# Mutating a minibinder against a terpene synthase domain

The binder covered a largely helical surface near the N-terminus of its target, a terpene synthase metal-binding domain-containing protein from flowering plants (Mesangiospermae). Aromatic and aliphatic side chains ran along this surface, with charged residues beside them. Every structure and binding effect described here was predicted by computation, and none was measured.

Target sequence: MVNFQWADLCKSYLLEAKWYFSGYTPTLQEYMDNAWISISAPVILVHAYFYVSNPTTEEASQFMEEYPDIIRWSSMIFRLADDLGTSSDELKRGDISKSIQCYMHEAGVSEEKARDHIRNLIGNTWKKINDYQFANPHISQTFIGIAMNLTRMAQCMYQYGDGHGVGHLETKDRVKSLLIKPL

Starting binder, 70 residues: GITEEEKEILREKILDFAEKNNMKDVESLIESAKRYKEESGDEELADALIDIAKEIEEKSKKKKKELVNQ

Predicted starting complex, target first:
């Protein structure tokens, strides 16, 4: 079950802090098992569901049981897109290794090859989201559409966050703010 | 075990997240931490989460004041 509780976000931050202070570089898989939560996208997507749907307690319980994969996959794309958009600054911020660095360390490859791997992972994750949408007609297509559109917006913003088209500041925090506070 | 350095990083990340997303639901955060304590037995992390939740409420009140005064 995908856990969207506040405590799970905090546990995900704590695990990253433990890796940081121990000097441990996780494998890409270890990193991703945690980092889709620590990017905060699951909390955002759950809030979007409740805001748009205004569900009953029973509907909310069913949602938390039926949609964990779509939330996880969307959040993985958020995480990976953010990593691609900010990887040049990772060492300067004193943060733990992120997906690109984790894969470089694990596979012994150049940064550019690691970036290509991350881009392929994003593409494969989109395939899972698309296949899920069409294979699961019992799932709310409205929510899946919202999750897909929010994920596309986040990916576009991170990809162009240094001044494309708008010429203004675009950050992961601004993208998250737009997703939490719909019109 | 949570070291003090780990706790400080956790605090900074949670406070930053709550500020940037205007989260002010302290009661829900505290209830979530109490439930975590009951289910896991991890009193140290649960107590830290309760303290951070109270700090989030205090910071959000100060932030609202500053926005009104600007």
């Amino acid at each position: 079950m995908v856990n969207f509780q506040w405590a799970d976000l905090c546990k995900s931050y704590l695990l990253e802090a433990k890796w940081y202070f121990s000097g441990y570089t996780p494998t890409l898989q270890e990193y991703m098992d945690n980092a889709w939560i620590s990017i905060s996208a699951p909390v955002i997507l759950v809030h979007a569901y409740f805001y748009v749907s205004n569900p009953t307690t029973e509907e909310a319980s069913q949602f938390m049981e039926e949609y964990p994969d779509i939330i996880r996959w969307s959040s993985m794309i958020f995480r990976l897109a953010d990593d691609l958009g900010t990887s040049s600054d990772e060492l300067k911020r004193g943060d733990i290794s992120k997906s690109i660095q984790c894969y470089m360390h694990e596979a012994g490859v150049s940064e550019e090859k690691a970036r290509d791997h991350i881009r392929n992972l994003i593409g494969n994750t989109w395939k899972k989201i698309n296949d899920y949408q069409f294979a699961n007609p019992h799932i709310s297509q409205t929510f899946i559409g919202i999750a897909m559109n929010l994920t596309r917006m986040a990916q576009c913003m991170y990809q162009y966050g240094d001044g494309h088209g708008v010429g203004h500041l675009e950050t992961k925090d601004r993208v998250k703010s737009l997703l939490i506070k719909p019109l | 075990g949570i070291t003090e350095e780990e706790k400080e990083i956790l605090r900074e990340k949670i406070l930053d997240f709550a500020e940037k997303n205007n989260m002010k639901d302290v009661e829900s955060l505290i209830e979530s931490a109490k439930r975590y304590k009951e289910e896991s037995g991890d009193e140290e992390l649960a107590d830290a989460l309760i303290d951070i939740a109270k700090e989030i409420e205090e910071k959000s009140k100060k932030k609202k004041k500053e926005l009104v005064n600007q």

The binder's first helix made most of the contacts. Its E5, E6 and I9 gathered around target F21, while its L10, K13, I14 and F17 covered target W6, L9, C10 and Y13. Each mutant was built on, and compared with, the best design so far.

## Mutant 1: E5L+E6K

E5L+E6K sharply decreased predicted affinity. Both binder glutamates had rested against target F21, and E6 had formed a salt bridge with target K18. A lysine there might repel K18, but the mutant could not be placed reliably enough to check.

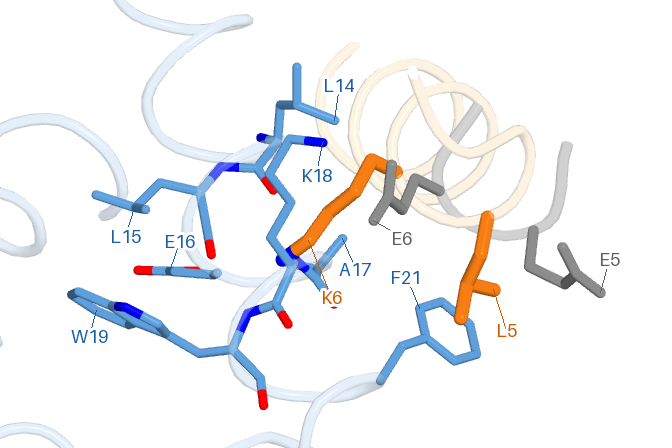
E5L+E6K laid onto the earlier pose near target K18 and F21, with old side chains gray, new ones orange and target residues blue. Throughout, dashed lines are the polar contacts of just the one model drawn; the description keeps to bonds found in a majority of the models.

## Mutant 2: I9A+L29R

With I9A+L29R, predicted affinity was essentially unchanged, and the starting design was retained. Alanine only grazed target A17 and F21, where isoleucine had packed, and binder E6 lost contact with F21. In the second helix, arginine lay against target W6 as leucine had, perhaps using its long aliphatic stem.

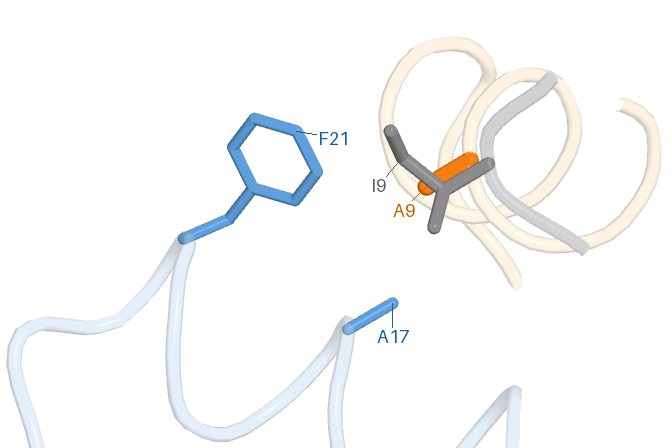
I9A beside target A17 and F21.

## Mutant 3: E6D+K13R+F17Y

Predicted affinity decreased for E6D+K13R+F17Y. The mutations altered the binder's salt bridge partner for target K18, its contact with target Y13, and the ring that sat among target W6, L9, S40 and V43. The resulting pose was too uncertain to show which mattered.

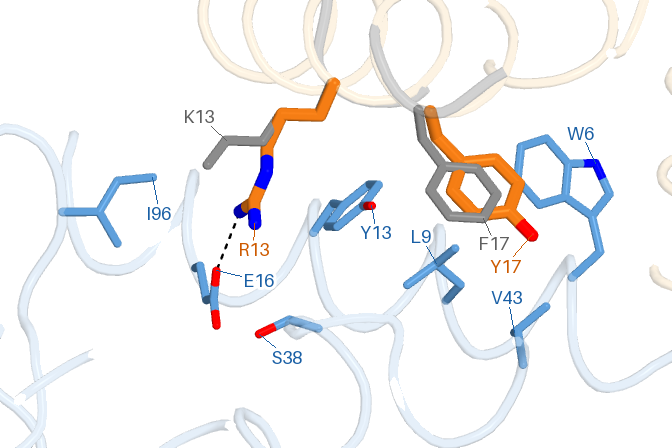
F17Y and K13R near target W6, L9, Y13 and E16.

## Mutant 4: E5Q+F17N

E5Q+F17N brought a large decrease in predicted affinity. Glutamine removed a charge beside target F21, and asparagine put a small polar group where a ring had met target W6, L9 and V43. Lost hydrophobic packing was a plausible cause, although no dependable pose emerged.

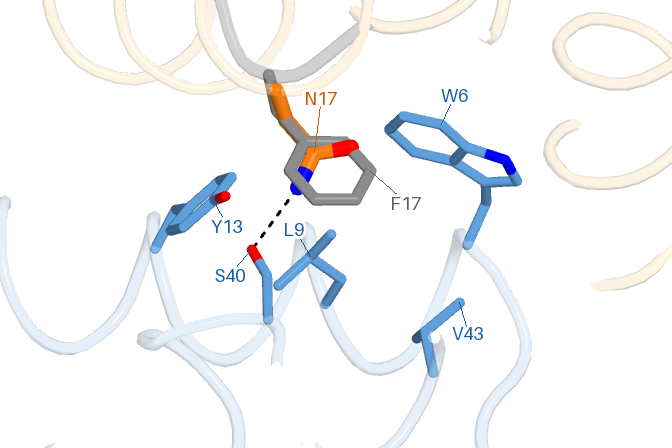
F17N among target W6, L9, S40 and V43.

## Mutant 5: E5D+I9V

E5D+I9V increased predicted affinity and became the best design so far. Both side chains were shorter, yet aspartate still touched target F21 and valine still met target A17 and F21. Farther away, binder loop residue M23 gained contact with target W6. The binder may have settled differently, but the nearly unchanged local contacts offered little explanation.

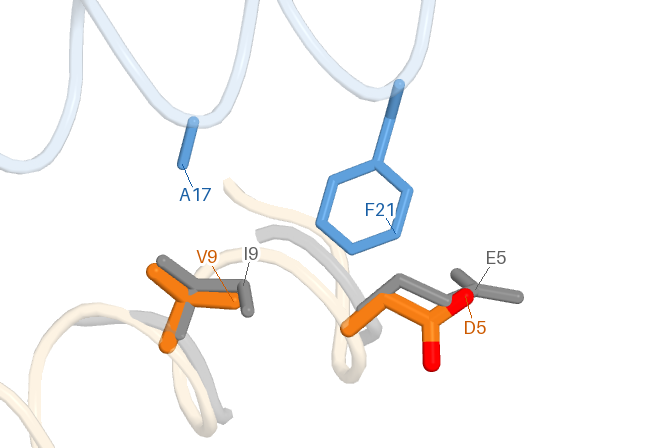
I9V and E5D against target A17 and F21.

## Mutant 6: F17L+N21R

Predicted affinity fell steeply with F17L+N21R, and the binder's position became uncertain. Leucine kept position 17 hydrophobic but lacked a flat ring to set against target W6. Arginine brought bulk and positive charge where binder N21 had only brushed target I44, K176 and I180. Either could have contributed.

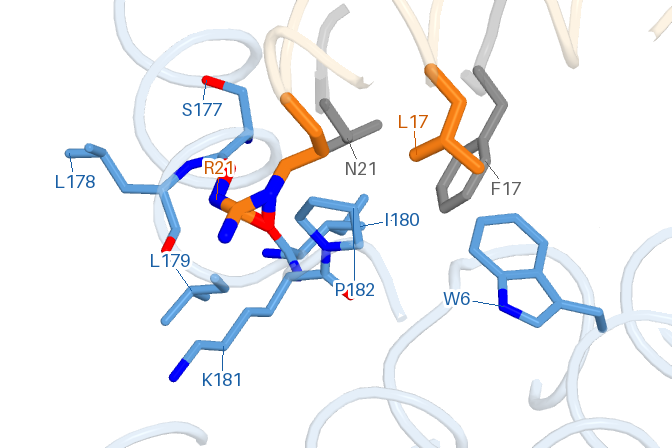
F17L and N21R with target W6, I180 and P182.

## Mutant 7: E6D+F17V

E6D+F17V also decreased predicted affinity greatly, leaving no trustworthy pose. Aspartate kept the charge that had paired with target K18 but had less reach. Valine, small and less suited to a helix, probably could not fill the space beside target W6.

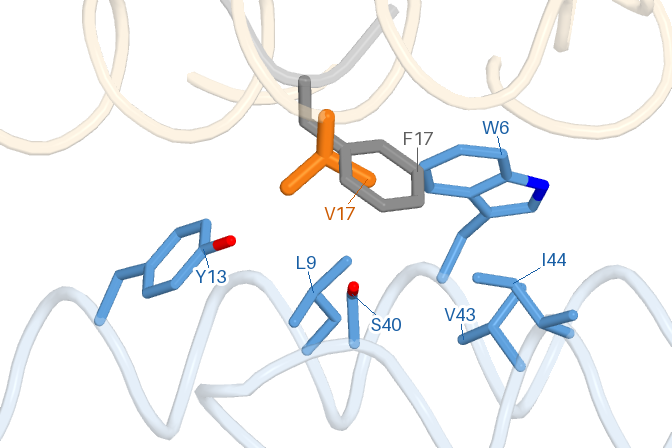
F17V near target W6, L9, S40 and V43.

## Mutant 8: L10I+F17Y

For L10I+F17Y, predicted affinity decreased. Isoleucine preserved leucine's contacts with target C10 and Y13 and added target L14. Tyrosine still met target W6 and S40 but lost L9 and V43. Its hydroxyl may have fitted poorly in this mostly nonpolar spot, though the effect of L10I could not be separated.

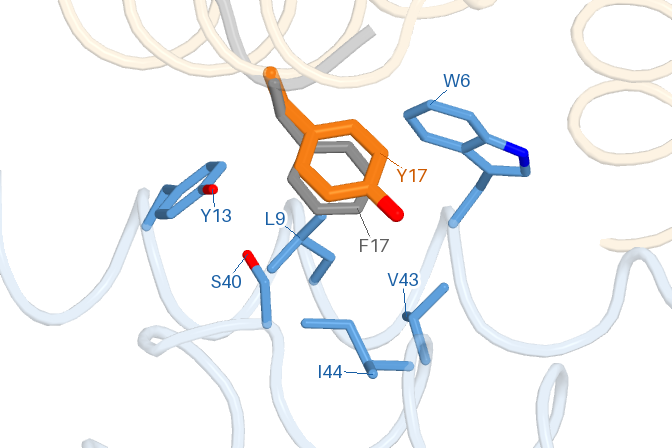
F17Y with target W6, L9, S40 and V43.

## Mutant 9: V9Y+L49V

V9Y+L49V increased predicted affinity, and both mutations were carried forward. Binder V9 had touched target A17 and F21. Tyrosine gave up F21, lay against target Y13, E16 and A17, and hydrogen-bonded to E16. In the third helix, V49 kept leucine's contact with target C10. The new contacts made tyrosine the likelier contributor, although it was not tested alone.

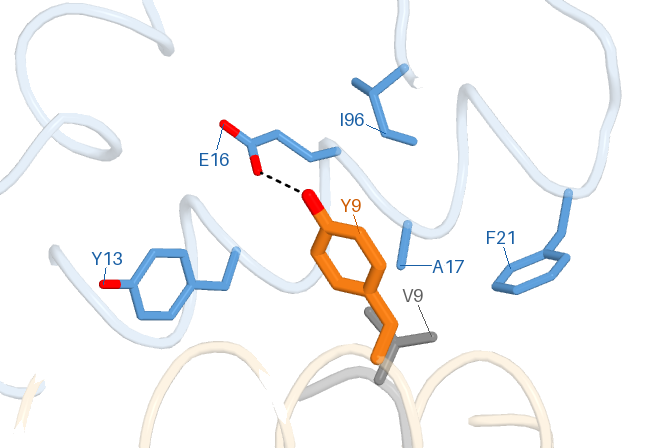
V9Y among target Y13, E16, A17 and F21.

## Mutant 10: Y9R+N22V

A large decrease in predicted affinity followed Y9R+N22V. The binder adopted a different pose, in which R9 had no stable partner and residue 22 moved from target P182 to target Y13. Arginine could in principle have paired with target E16, but here it replaced neither the tyrosine's packing nor its hydrogen bond.

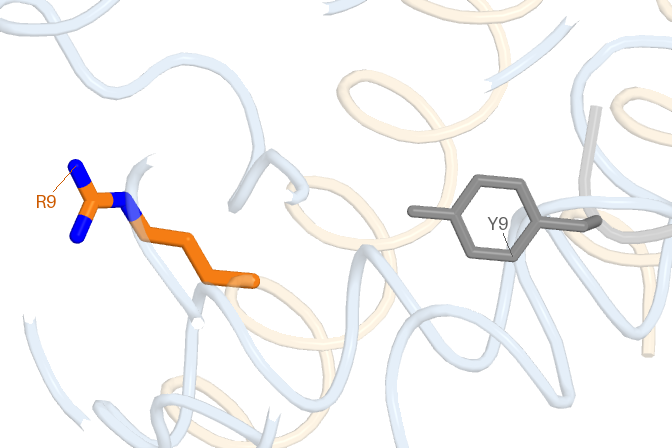
Y9R with the old binder laid onto the new pose, and no target residue near enough to draw.

## Mutant 11: K13E+F17H+R35Q

K13E+F17H+R35Q lowered predicted affinity. Glutamate still touched target Y13 but placed a negative charge near target E16, which may have been unfavorable. Histidine retained target W6 and L9 and hydrogen-bonded to target S40, where phenylalanine had simply packed. Residue 35 stayed peripheral, losing a faint contact with target M1.

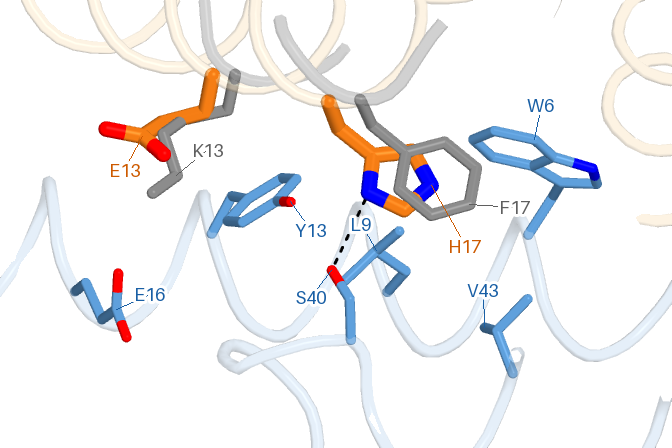
F17H and K13E near target W6, Y13, E16 and S40.

## Mutant 12: K13R+I14F+L29M

Predicted affinity increased with K13R+I14F+L29M, making this the best design so far. Arginine kept lysine's contact with target Y13, adding a salt bridge to target E16 and a hydrogen bond to the backbone of target S38. Phenylalanine extended isoleucine's coverage of target C10 and Y13 to L9, while methionine stayed on target W6. Elsewhere, binder Y36 reached target F4 and hydrogen-bonded to target K11, and binder L45 met target A7.

K13R had also appeared in mutant 3, where predicted affinity decreased, so any benefit could evidently be outweighed or depended on its neighbors.

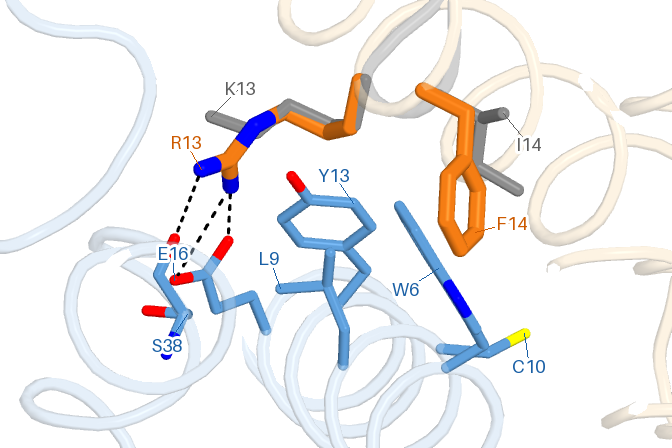
I14F and K13R with target L9, C10, Y13, E16 and S38.

## Mutant 13: N21Y+D25I+I30L

N21Y+D25I+I30L decreased predicted affinity by a wide margin and gave no reliable pose. Binder N21 had only skimmed target I44, while binder D25 and I30 had lacked lasting target contacts. The interface did not explain the loss; the binder's own loop or core may have been disturbed.

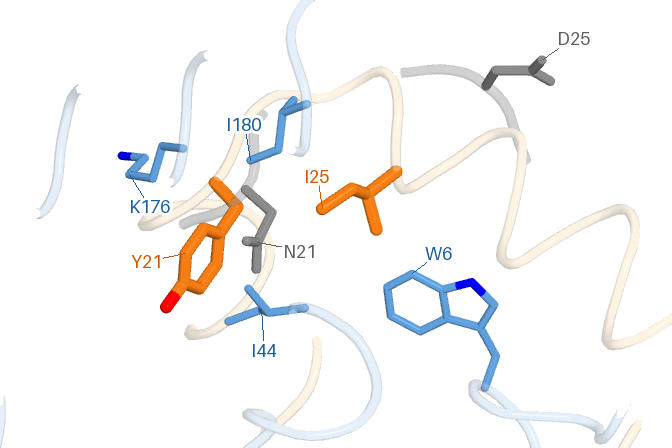
N21Y and D25I near target W6, I44 and K176.

## Mutant 14: D5K+R13K+D25I

With D5K+R13K+D25I, predicted affinity dropped sharply. The mutations reversed a charge beside target F21, removed the arginine that had engaged target E16 and S38, and made a binder loop position hydrophobic. The pose was too doubtful to apportion the loss.

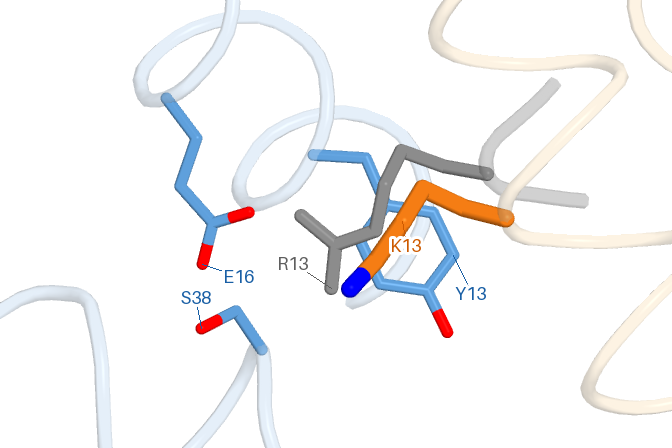
R13K beside target Y13, E16 and S38.

## Mutant 15: K20S+M29N

K20S+M29N produced a large decrease in predicted affinity despite new contacts. Serine packed against target K176, which lysine had scarcely reached, and asparagine added a hydrogen bond to target W6. Binder F14 gained target W6 and binder F17 met target L9. However, binder Y9, L10 and Y36 lost target Y13, C10 and F4, respectively, suggesting a costly shift across the interface.

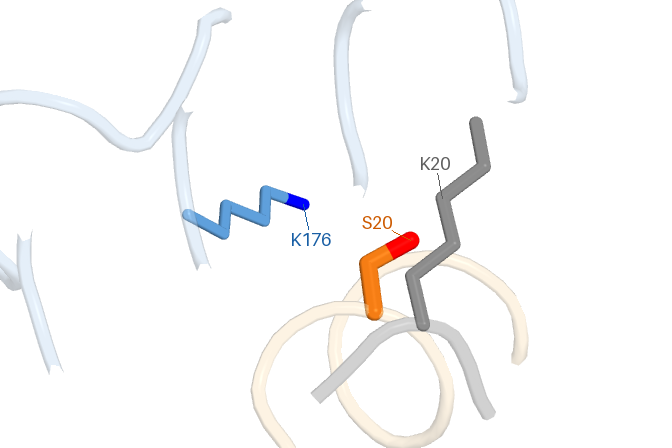
K20S next to target K176.

## Mutant 16: D5K+R13K+N21Y

Predicted affinity decreased with D5K+R13K+N21Y. Binder K5 still touched target F21, and Y21 packed against target I44, V175 and K176, well beyond asparagine's reach. Binder K13 kept target Y13 but lost the bonds to E16 and S38, and binder L45 left target A7. The added packing apparently did not compensate.

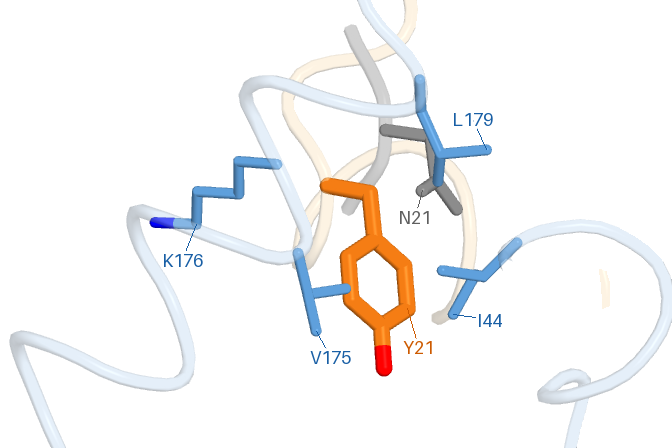
N21Y with target I44, V175 and K176.

## Mutant 17: R13K+M29N+S32M

R13K+M29N+S32M strongly decreased predicted affinity. Lysine again lacked arginine's polar contacts, and asparagine hardly reached target W6. Binder M32 packed on target N3 and W6, replacing serine's hydrogen bond to the N3 backbone. Binder F14 traded target L9 for W6, while binder L10 and Y36 lost target C10 and F4. Those last losses echoed mutant 15, implicating the shared M29N without isolating it.

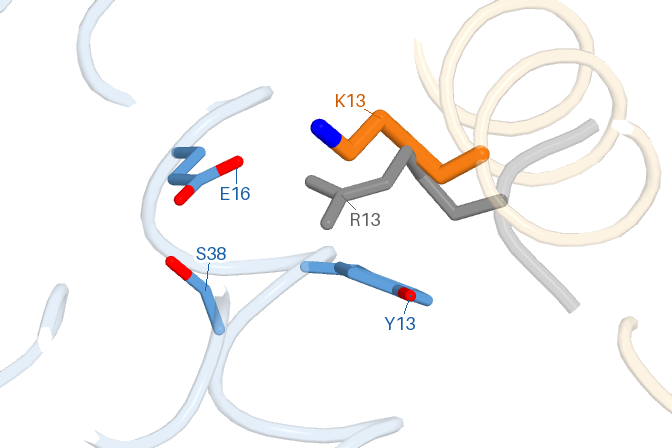
R13K near target Y13, E16 and S38.

## What the target wants from a binder

The best design overall was mutant 12, carrying E5D+I9Y+K13R+I14F+L29M+L49V relative to the start. Its predicted affinity was much higher than the starting design's, and its interface was modelled with confidence.

Final binder: GITEDEKEYLRERFLDFAEKNNMKDVESMIESAKRYKEESGDEELADAVIDIAKEIEEKSKKKKKELVNQ

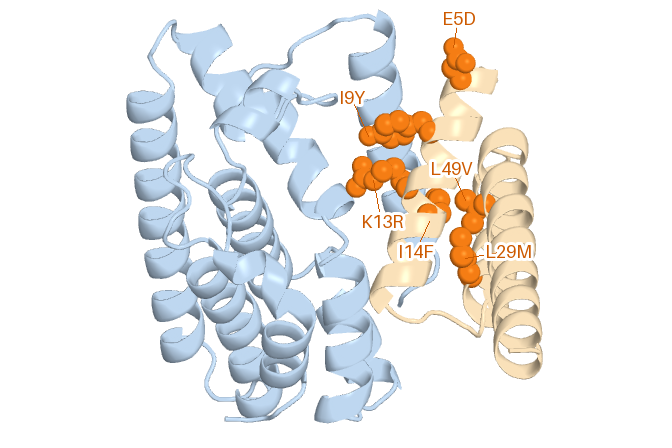
The final complex, with the target pale blue, the binder pale orange and side chains that differ from the start as orange spheres.

The predictions favored hydrophobic coverage of target W6, L9, C10 and Y13, supplied by binder L10, F14, F17 and M29. Every mutant that replaced F17 lost predicted affinity, less severely when the replacement was aromatic, though other mutations always accompanied it. Position 29 appeared to accept leucine, methionine or arginine against W6, but not the short, polar asparagine.

Around that core, the predictions favored side chains that both packed and made polar bonds: binder Y9 and R13 toward target E16, E6 toward target K18, and Y36 toward target K11. An acidic residue at binder position 5 was retained beside target F21, and aliphatic residues at 45 and 49 met target C10.

They argued against shortening or reversing the charge of binder E6, giving up R13, or making loop position 25 hydrophobic, although all were tested only in combinations. New contacts at the edge, such as those of binder S20 or Y21, did not improve predicted affinity when established contacts were lost alongside them.